The binder covered a mostly helical surface of the aspartyl-phosphate phosphatase spo0E domain protein from Aneurinibacillus, where two helices and their connecting loop presented hydrophobic side chains bordered by polar and charged ones. All structures and binding effects described here were computed, not measured.

Target sequence: MNREECNHMSLAVEIEQKRSIMVEVAKQKNFNLSHPDVLRASQELDRLIEKQMKQIRKRNEQTESR

Starting nanobody (VHH): QVQLVESGGGLAQAGGSLRLSCAASGRSLNILMSAWFRQPPGKEREFVAAGVWHTGSTYYADSVKGRFTISRDNAKNTVYLQMNSLKPEDTAVYYCAAIVGDYDELFRHSGYWGQGTQVTVSS

A model of the two together, with the target as the first chain:
Amino acid sequence: MNREECNHMSLAVEIEQKRSIMVEVAKQKNFNLSHPDVLRASQELDRLIEKQMKQIRKRNEQTESR
Amino acid sequence: QVQLVESGGGLAQAGGSLRLSCAASGRSLNILMSAWFRQPPGKEREFVAAGVWHTGSTYYADSVKGRFTISRDNAKNTVYLQMNSLKPEDTAVYYCAAIVGDYDELFRHSGYWGQGTQVTVSS
Repeated sequence: MNREECNHMSLAVEIEQKRSIMVEVAKQKNFNLSHPDVLRASQELDRLIEKQMKQIRKRNEQTESR
Repeated sequence: QVQLVESGGGLAQAGGSLRLSCAASGRSLNILMSAWFRQPPGKEREFVAAGVWHTGSTYYADSVKGRFTISRDNAKNTVYLQMNSLKPEDTAVYYCAAIVGDYDELFRHSGYWGQGTQVTVSS
């Protein structure tokens, strides 16, 4: 497994961990979606998803060029 | 600037159905999480239903399980609450809440509440 594949798998694991945390935080706050802790957890998850999508796009562009 | 607008409230008979809608106005928006709350006359606002759209997971208050269904139409930036088998106890002002993300720039998330829509269920 090369470095890029290893990073992608680690990011996927981190995303699932943050997704679980976001759900638990939301439940703890009775789904008060204005609560700062819920917003922060949602923002962290989206940042990781954006990073994953950027990595996928970069890999696809490299494959397409070759 | 995002506004959430609820619609679909009104008068229903016990045993009847209503579908509430919550439309997010604004461009380049993604509804990431949504929830419905209700405030019965003279009572505190209480949780009804929630959706976490990254996973499609949904959650319901015990009093509405099996009768209400929350859903999202991503293309229309609209969240729905299908309310079946209505009871007089469901009489309340219903509020939509959502966490909305902006696709264009930073993943800035903000929580919004709608203004509410009245649901009245007569016996």

Numbering is sequential along each chain and follows no antibody scheme. At the start, the binder's F37, F47, A50 and Y59 surrounded target loop residue F31, while its M33 and I99 met target L33 and V38. CDR3 also reached the polar target residues S42, Q43 and D46.

The H54K/Y59Q/A97F variant ranked far lower than the starting design. Binder H54 had rested against target M22 and L45, Y59 against target K27 and F31, and A97 had grazed target L33. No reliable pose emerged, and the effects of added charge, a lost tyrosine ring and extra bulk could not be separated.

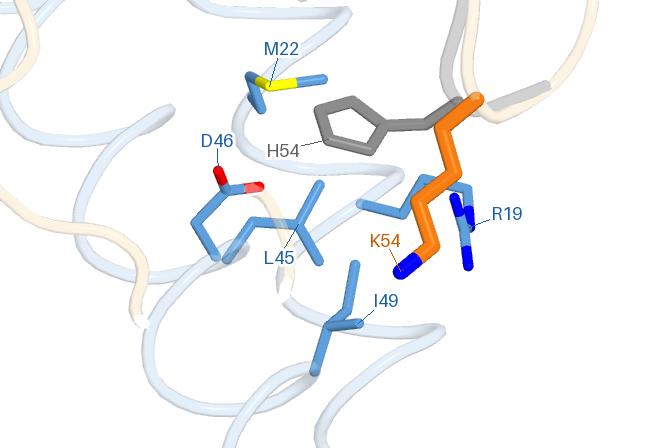
H54K laid onto the earlier pose near target M22 and L45, with the old side chain gray, the new one orange and target residues blue. Each close-up shows one of several predicted models, with close polar atoms joined by dashes; the text goes by what most predictions agree on, which may be fewer bonds.

Y59G alone was predicted to diminish binding. Glycine removed the CDR2 ring that lay against target K27 and F31, and the variant could not be placed with confidence. That packing probably mattered, although glycine may also have loosened the backbone.

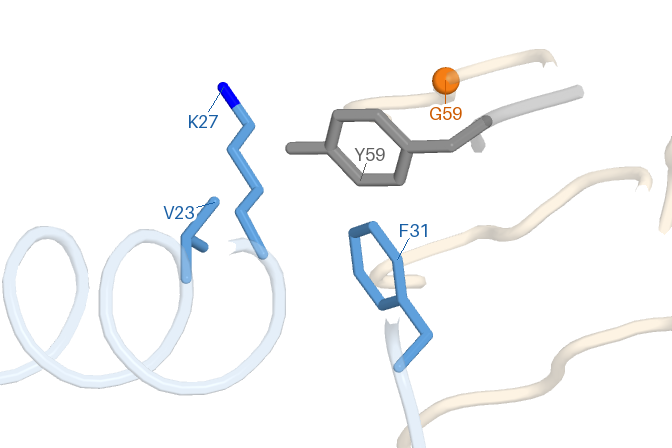
Y59G with target V23, K27 and F31.

G101R improved predicted binding and became the running best. This CDR3 glycine had made no lasting contact, whereas arginine reached target D46 and formed a salt bridge, a plausible source of the gain. The backbone of binder F107 also acquired a hydrogen bond to target Q43.

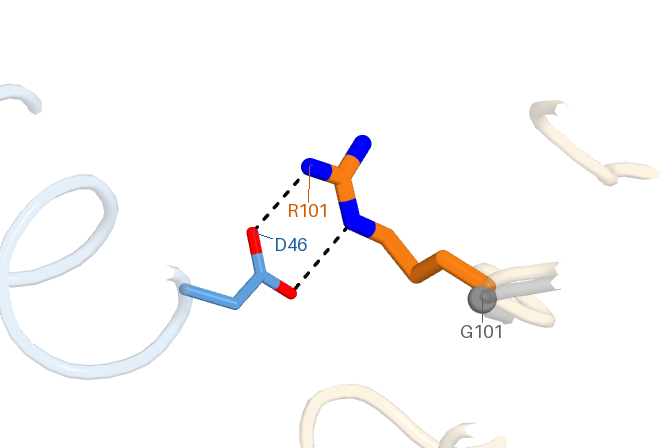
G101R with target D46.

G111V underperformed the running best in silico. Valine pressed against target L33, S34 and L39, which glycine had only brushed, but binder I99 lost contact with target S42 and binder H109 lost its hydrogen bond to the target Q43 backbone. The added bulk may have displaced CDR3.

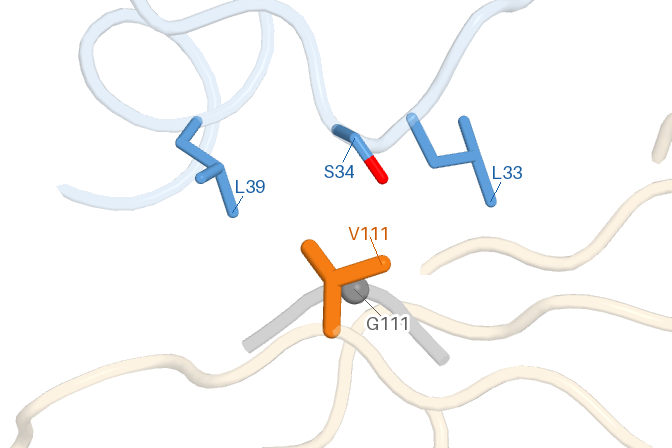
G111V with target L33, S34 and L39.

M33K/A50Y/R108K was far less likely to bind, by the model. Binder M33 had contacted target M22 and L33, A50 had sat against target F31, and R108 had skimmed target Q43. No dependable pose remained. Burying a lysine or crowding F31 could explain this, but neither was tested alone.

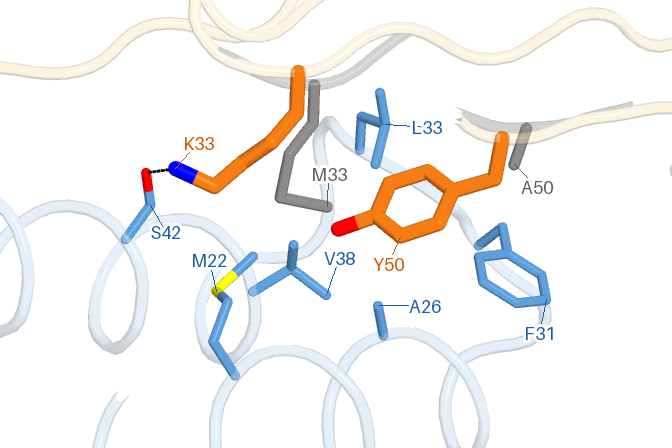
M33K and A50Y with target M22, F31 and L33.

T55D ranked higher and was carried forward. Both threonine and aspartate at this CDR2 position lay against target R19. A negative charge presumably suited the arginine, although no salt bridge appeared. Elsewhere, binder Y59 gained contact with target V23, while binder R101 and F107 gave up some contacts.

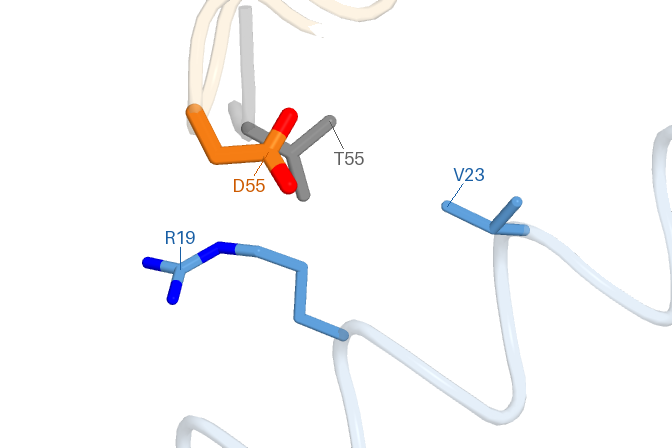
T55D with target R19 and V23.

With R101Y, predicted binding was greatly reduced. Tyrosine still touched target D46 but could not form arginine's salt bridge, and binder A35 and H109 also lost contacts. Together with the glycine comparison, this suggested that charge mattered more here than filling space.

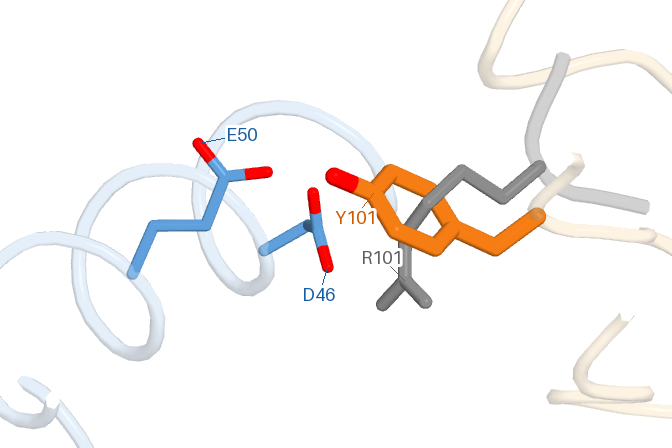
R101Y with target D46 and E50.

H54M ranked lower than the running best. Methionine kept histidine's contacts with target M22 and L45 but lost the one with target I49. The flat, partly polar ring may have fitted this spot better than a flexible hydrophobic chain.

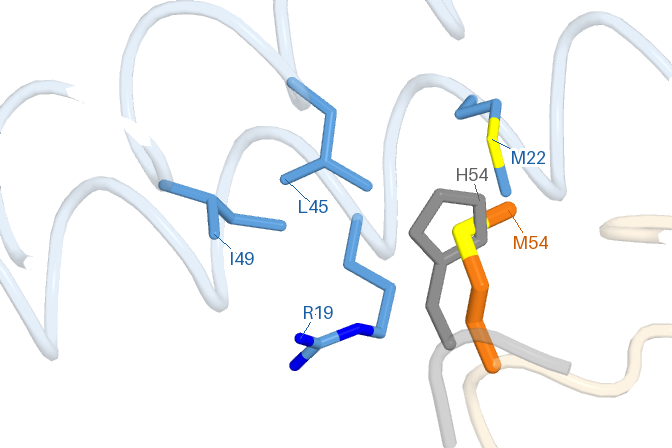
H54M with target R19, M22, L45 and I49.

V52P/H54N/Y59R underperformed by a wide margin in silico. Proline lost valine's contact with target V23, and asparagine only grazed target D46 and I49. Arginine traded tyrosine's packing on target V23, K27 and F31 for a salt bridge to target E16, close to the like-charged target R19. The new ion pair apparently could not offset so much lost CDR2 packing.

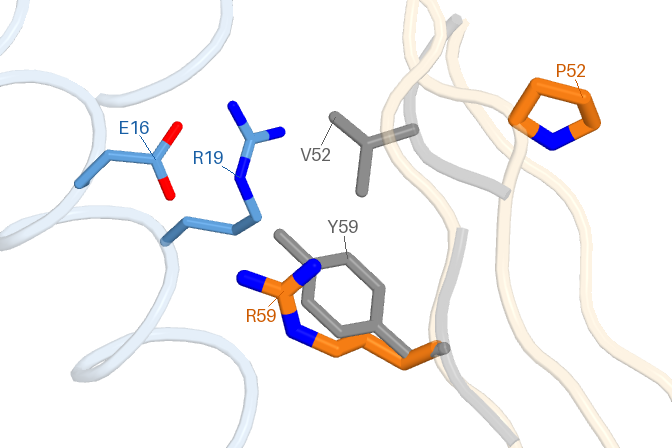
Y59R and V52P near target E16 and R19, with the old binder laid onto the new pose.

F107I left predicted binding essentially unchanged and was not kept. Phenylalanine had leaned on target E50, whereas isoleucine found no stable partner. Binder R101 regained packing on target D46 as binder H109 lost hydrogen bonds. The aromatic ring therefore seemed dispensable.

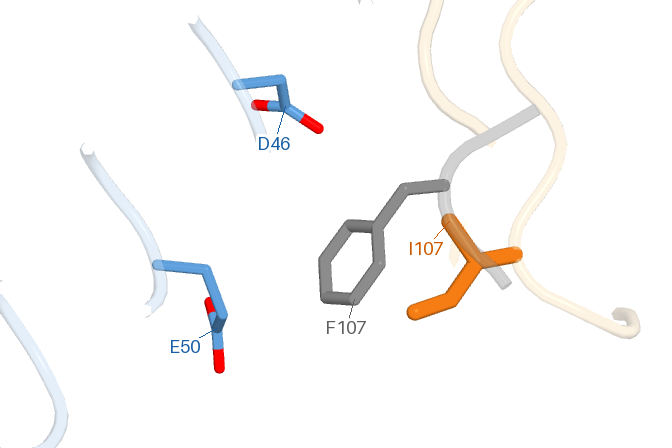
F107I with target D46 and E50.

I99P was predicted to diminish binding sharply. Isoleucine had nestled among target L33, V38, L39 and S42, and the proline variant had no trustworthy pose. Proline probably both filled this mostly hydrophobic patch poorly and distorted the start of CDR3.

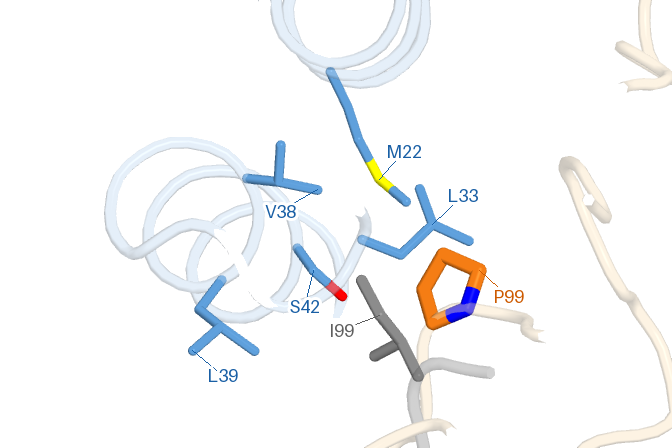
I99P with target L33, V38, L39 and S42.

S110W was less likely to bind, by the model. Serine had scarcely reached target L39, and even tryptophan only skimmed target L39 and Q43. The large ring added little packing, while binder H109 lost its hydrogen bond to the target Q43 backbone.

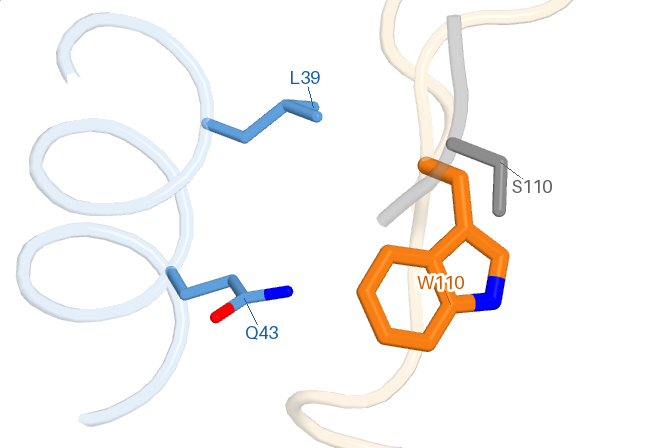
S110W with target L39 and Q43.

F107P outperformed the running best in silico and replaced it. Proline gave up the contact with target E50 without forming a steady new one, and binder H109 lost its bond to the target Q43 backbone. The contacts did not explain the gain. Since isoleucine had made no difference, proline's rigidity may have favored a useful loop shape.

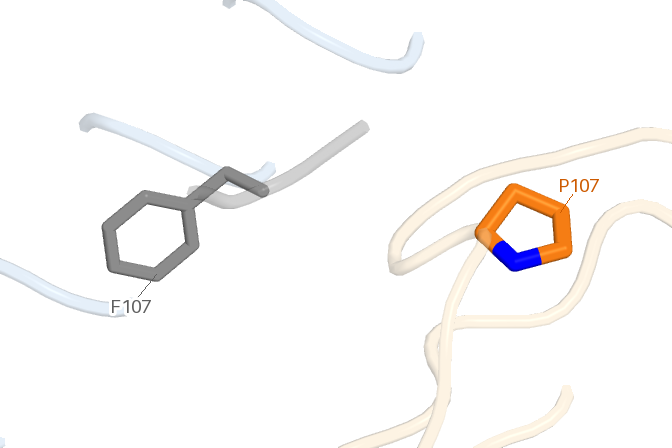
F107P with the old binder laid onto the new pose and no target residue near enough to draw.

H109S reduced predicted binding. Histidine had hydrogen-bonded to target S42 and rested against target S42, Q43 and D46. Serine kept the bond and added side-chain and backbone bonds to D46, but lost the packing. Binder M33 gained contacts while binder A35 and H54 lost some, so the extra hydrogen bonds apparently did not compensate.

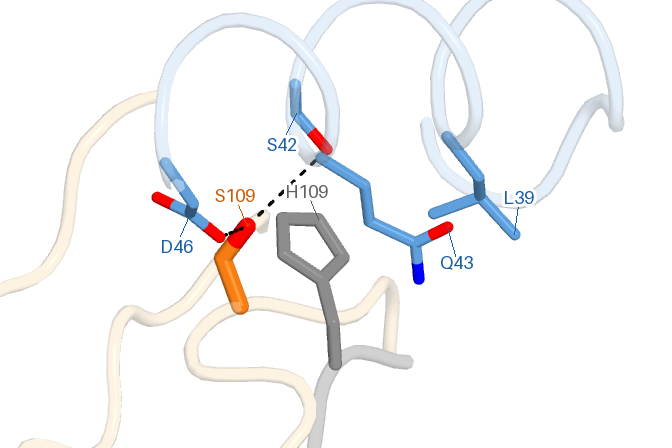
H109S with target S42, Q43 and D46.

S110N ranked about level with the running best, which stayed in place. Like serine, asparagine made only glancing contact with target L39. Binder A97 gained contact with target L33, to no evident benefit.

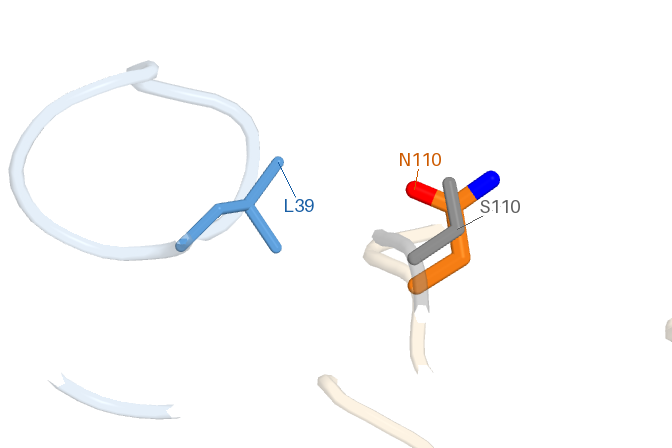
S110N with target L39.

V52I/I99L/H109S was predicted to boost binding and became the running best. Binder I52 kept contact with target V23 and added F31. Binder L99 retained target L33 and S42, exchanging L39 for M22 and V38, and binder S109 again replaced histidine's packing with hydrogen bonds to target D46. Because H109S alone had ranked lower, the altered hydrophobic packing may have offset its cost or made serine a better fit.

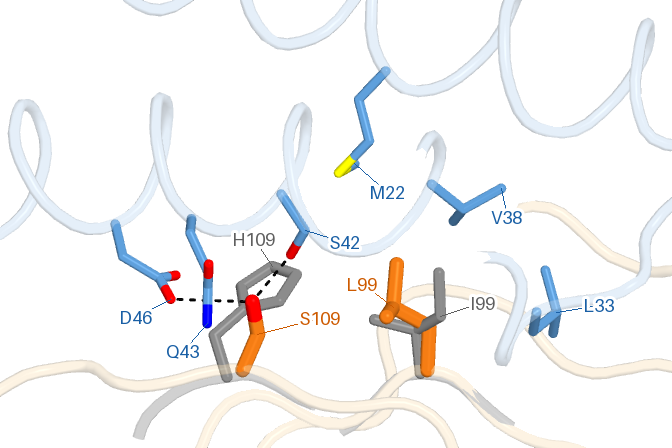
H109S and I99L near target M22, V38, S42 and D46, with the old binder laid onto the new pose.

R101D ranked lower. Arginine had paired with target D46 and touched target I49, despite lying near the positive target R19. Aspartate instead put a negative charge beside D46, and binder L32 and L99 lost some packing. This again pointed to a preference for positive charge.

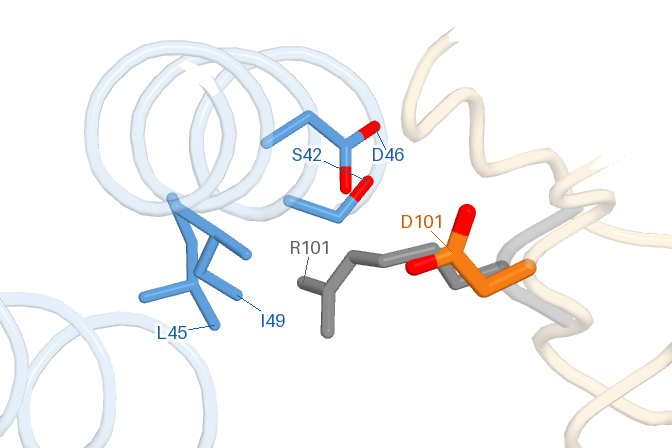
R101D with target S42, L45, D46 and I49.

After the reversion I52V, predicted binding was about the same, and isoleucine was retained. Valine reached target V23 and F31 just as isoleucine had. The earlier gain thus more likely came from I99L, perhaps together with H109S, although I99L was never tried alone.

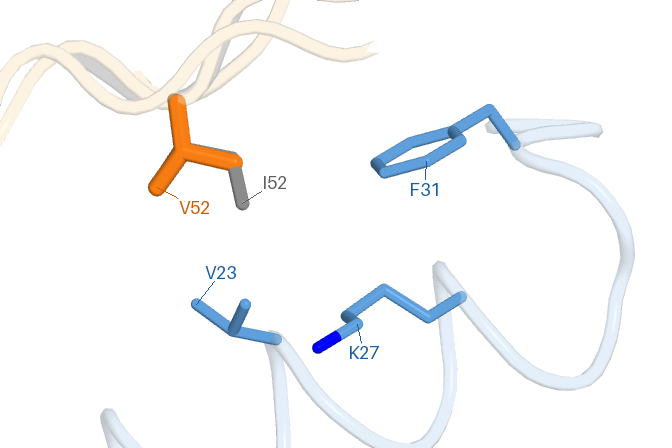
I52V with target V23, K27 and F31.

The best design overall carried V52I/T55D/I99L/G101R/F107P/H109S. It ranked far higher than the start, and its interface was predicted with confidence.

Final sequence: QVQLVESGGGLAQAGGSLRLSCAASGRSLNILMSAWFRQPPGKEREFVAAGIWHDGSTYYADSVKGRFTISRDNAKNTVYLQMNSLKPEDTAVYYCAALVRDYDELPRSSGYWGQGTQVTVSS

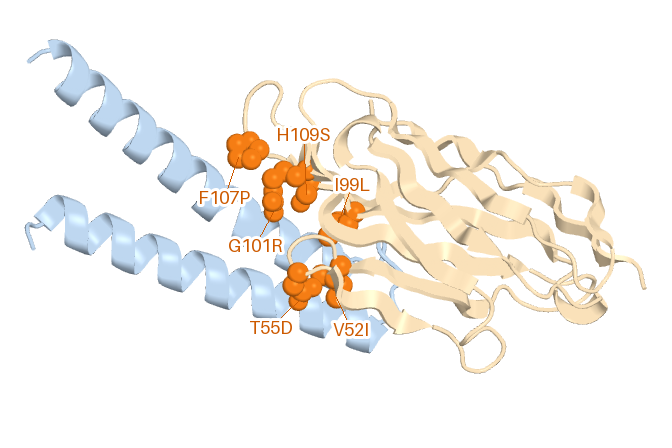
The final complex, with the target pale blue, the binder pale orange and side chains that differ from the start as orange spheres.

The predictions favored hydrophobic cover over target M22, V23, F31, L33 and V38. On the binder, this came from L32, M33, leucine at 99, valine or isoleucine at 52, and the aromatic F37, F47 and Y59 alongside the small A50. At the polar border, they favored arginine at 101 for target D46, aspartate at 55 near target R19, and histidine at 54. Binder W113 supplied a hydrogen bond to target S34. Serine at 109 bonded to target S42 and D46, but was favored only in combination. Proline suited 107, where it ultimately lay against target I49, E50 and M53.

The predictions disfavored removing the binder's ring at 59, losing the positive charge at 101, placing proline at 99, and adding tryptophan at 110 or valine at 111. New polar contacts were generally a poor trade when they came at the expense of hydrophobic packing.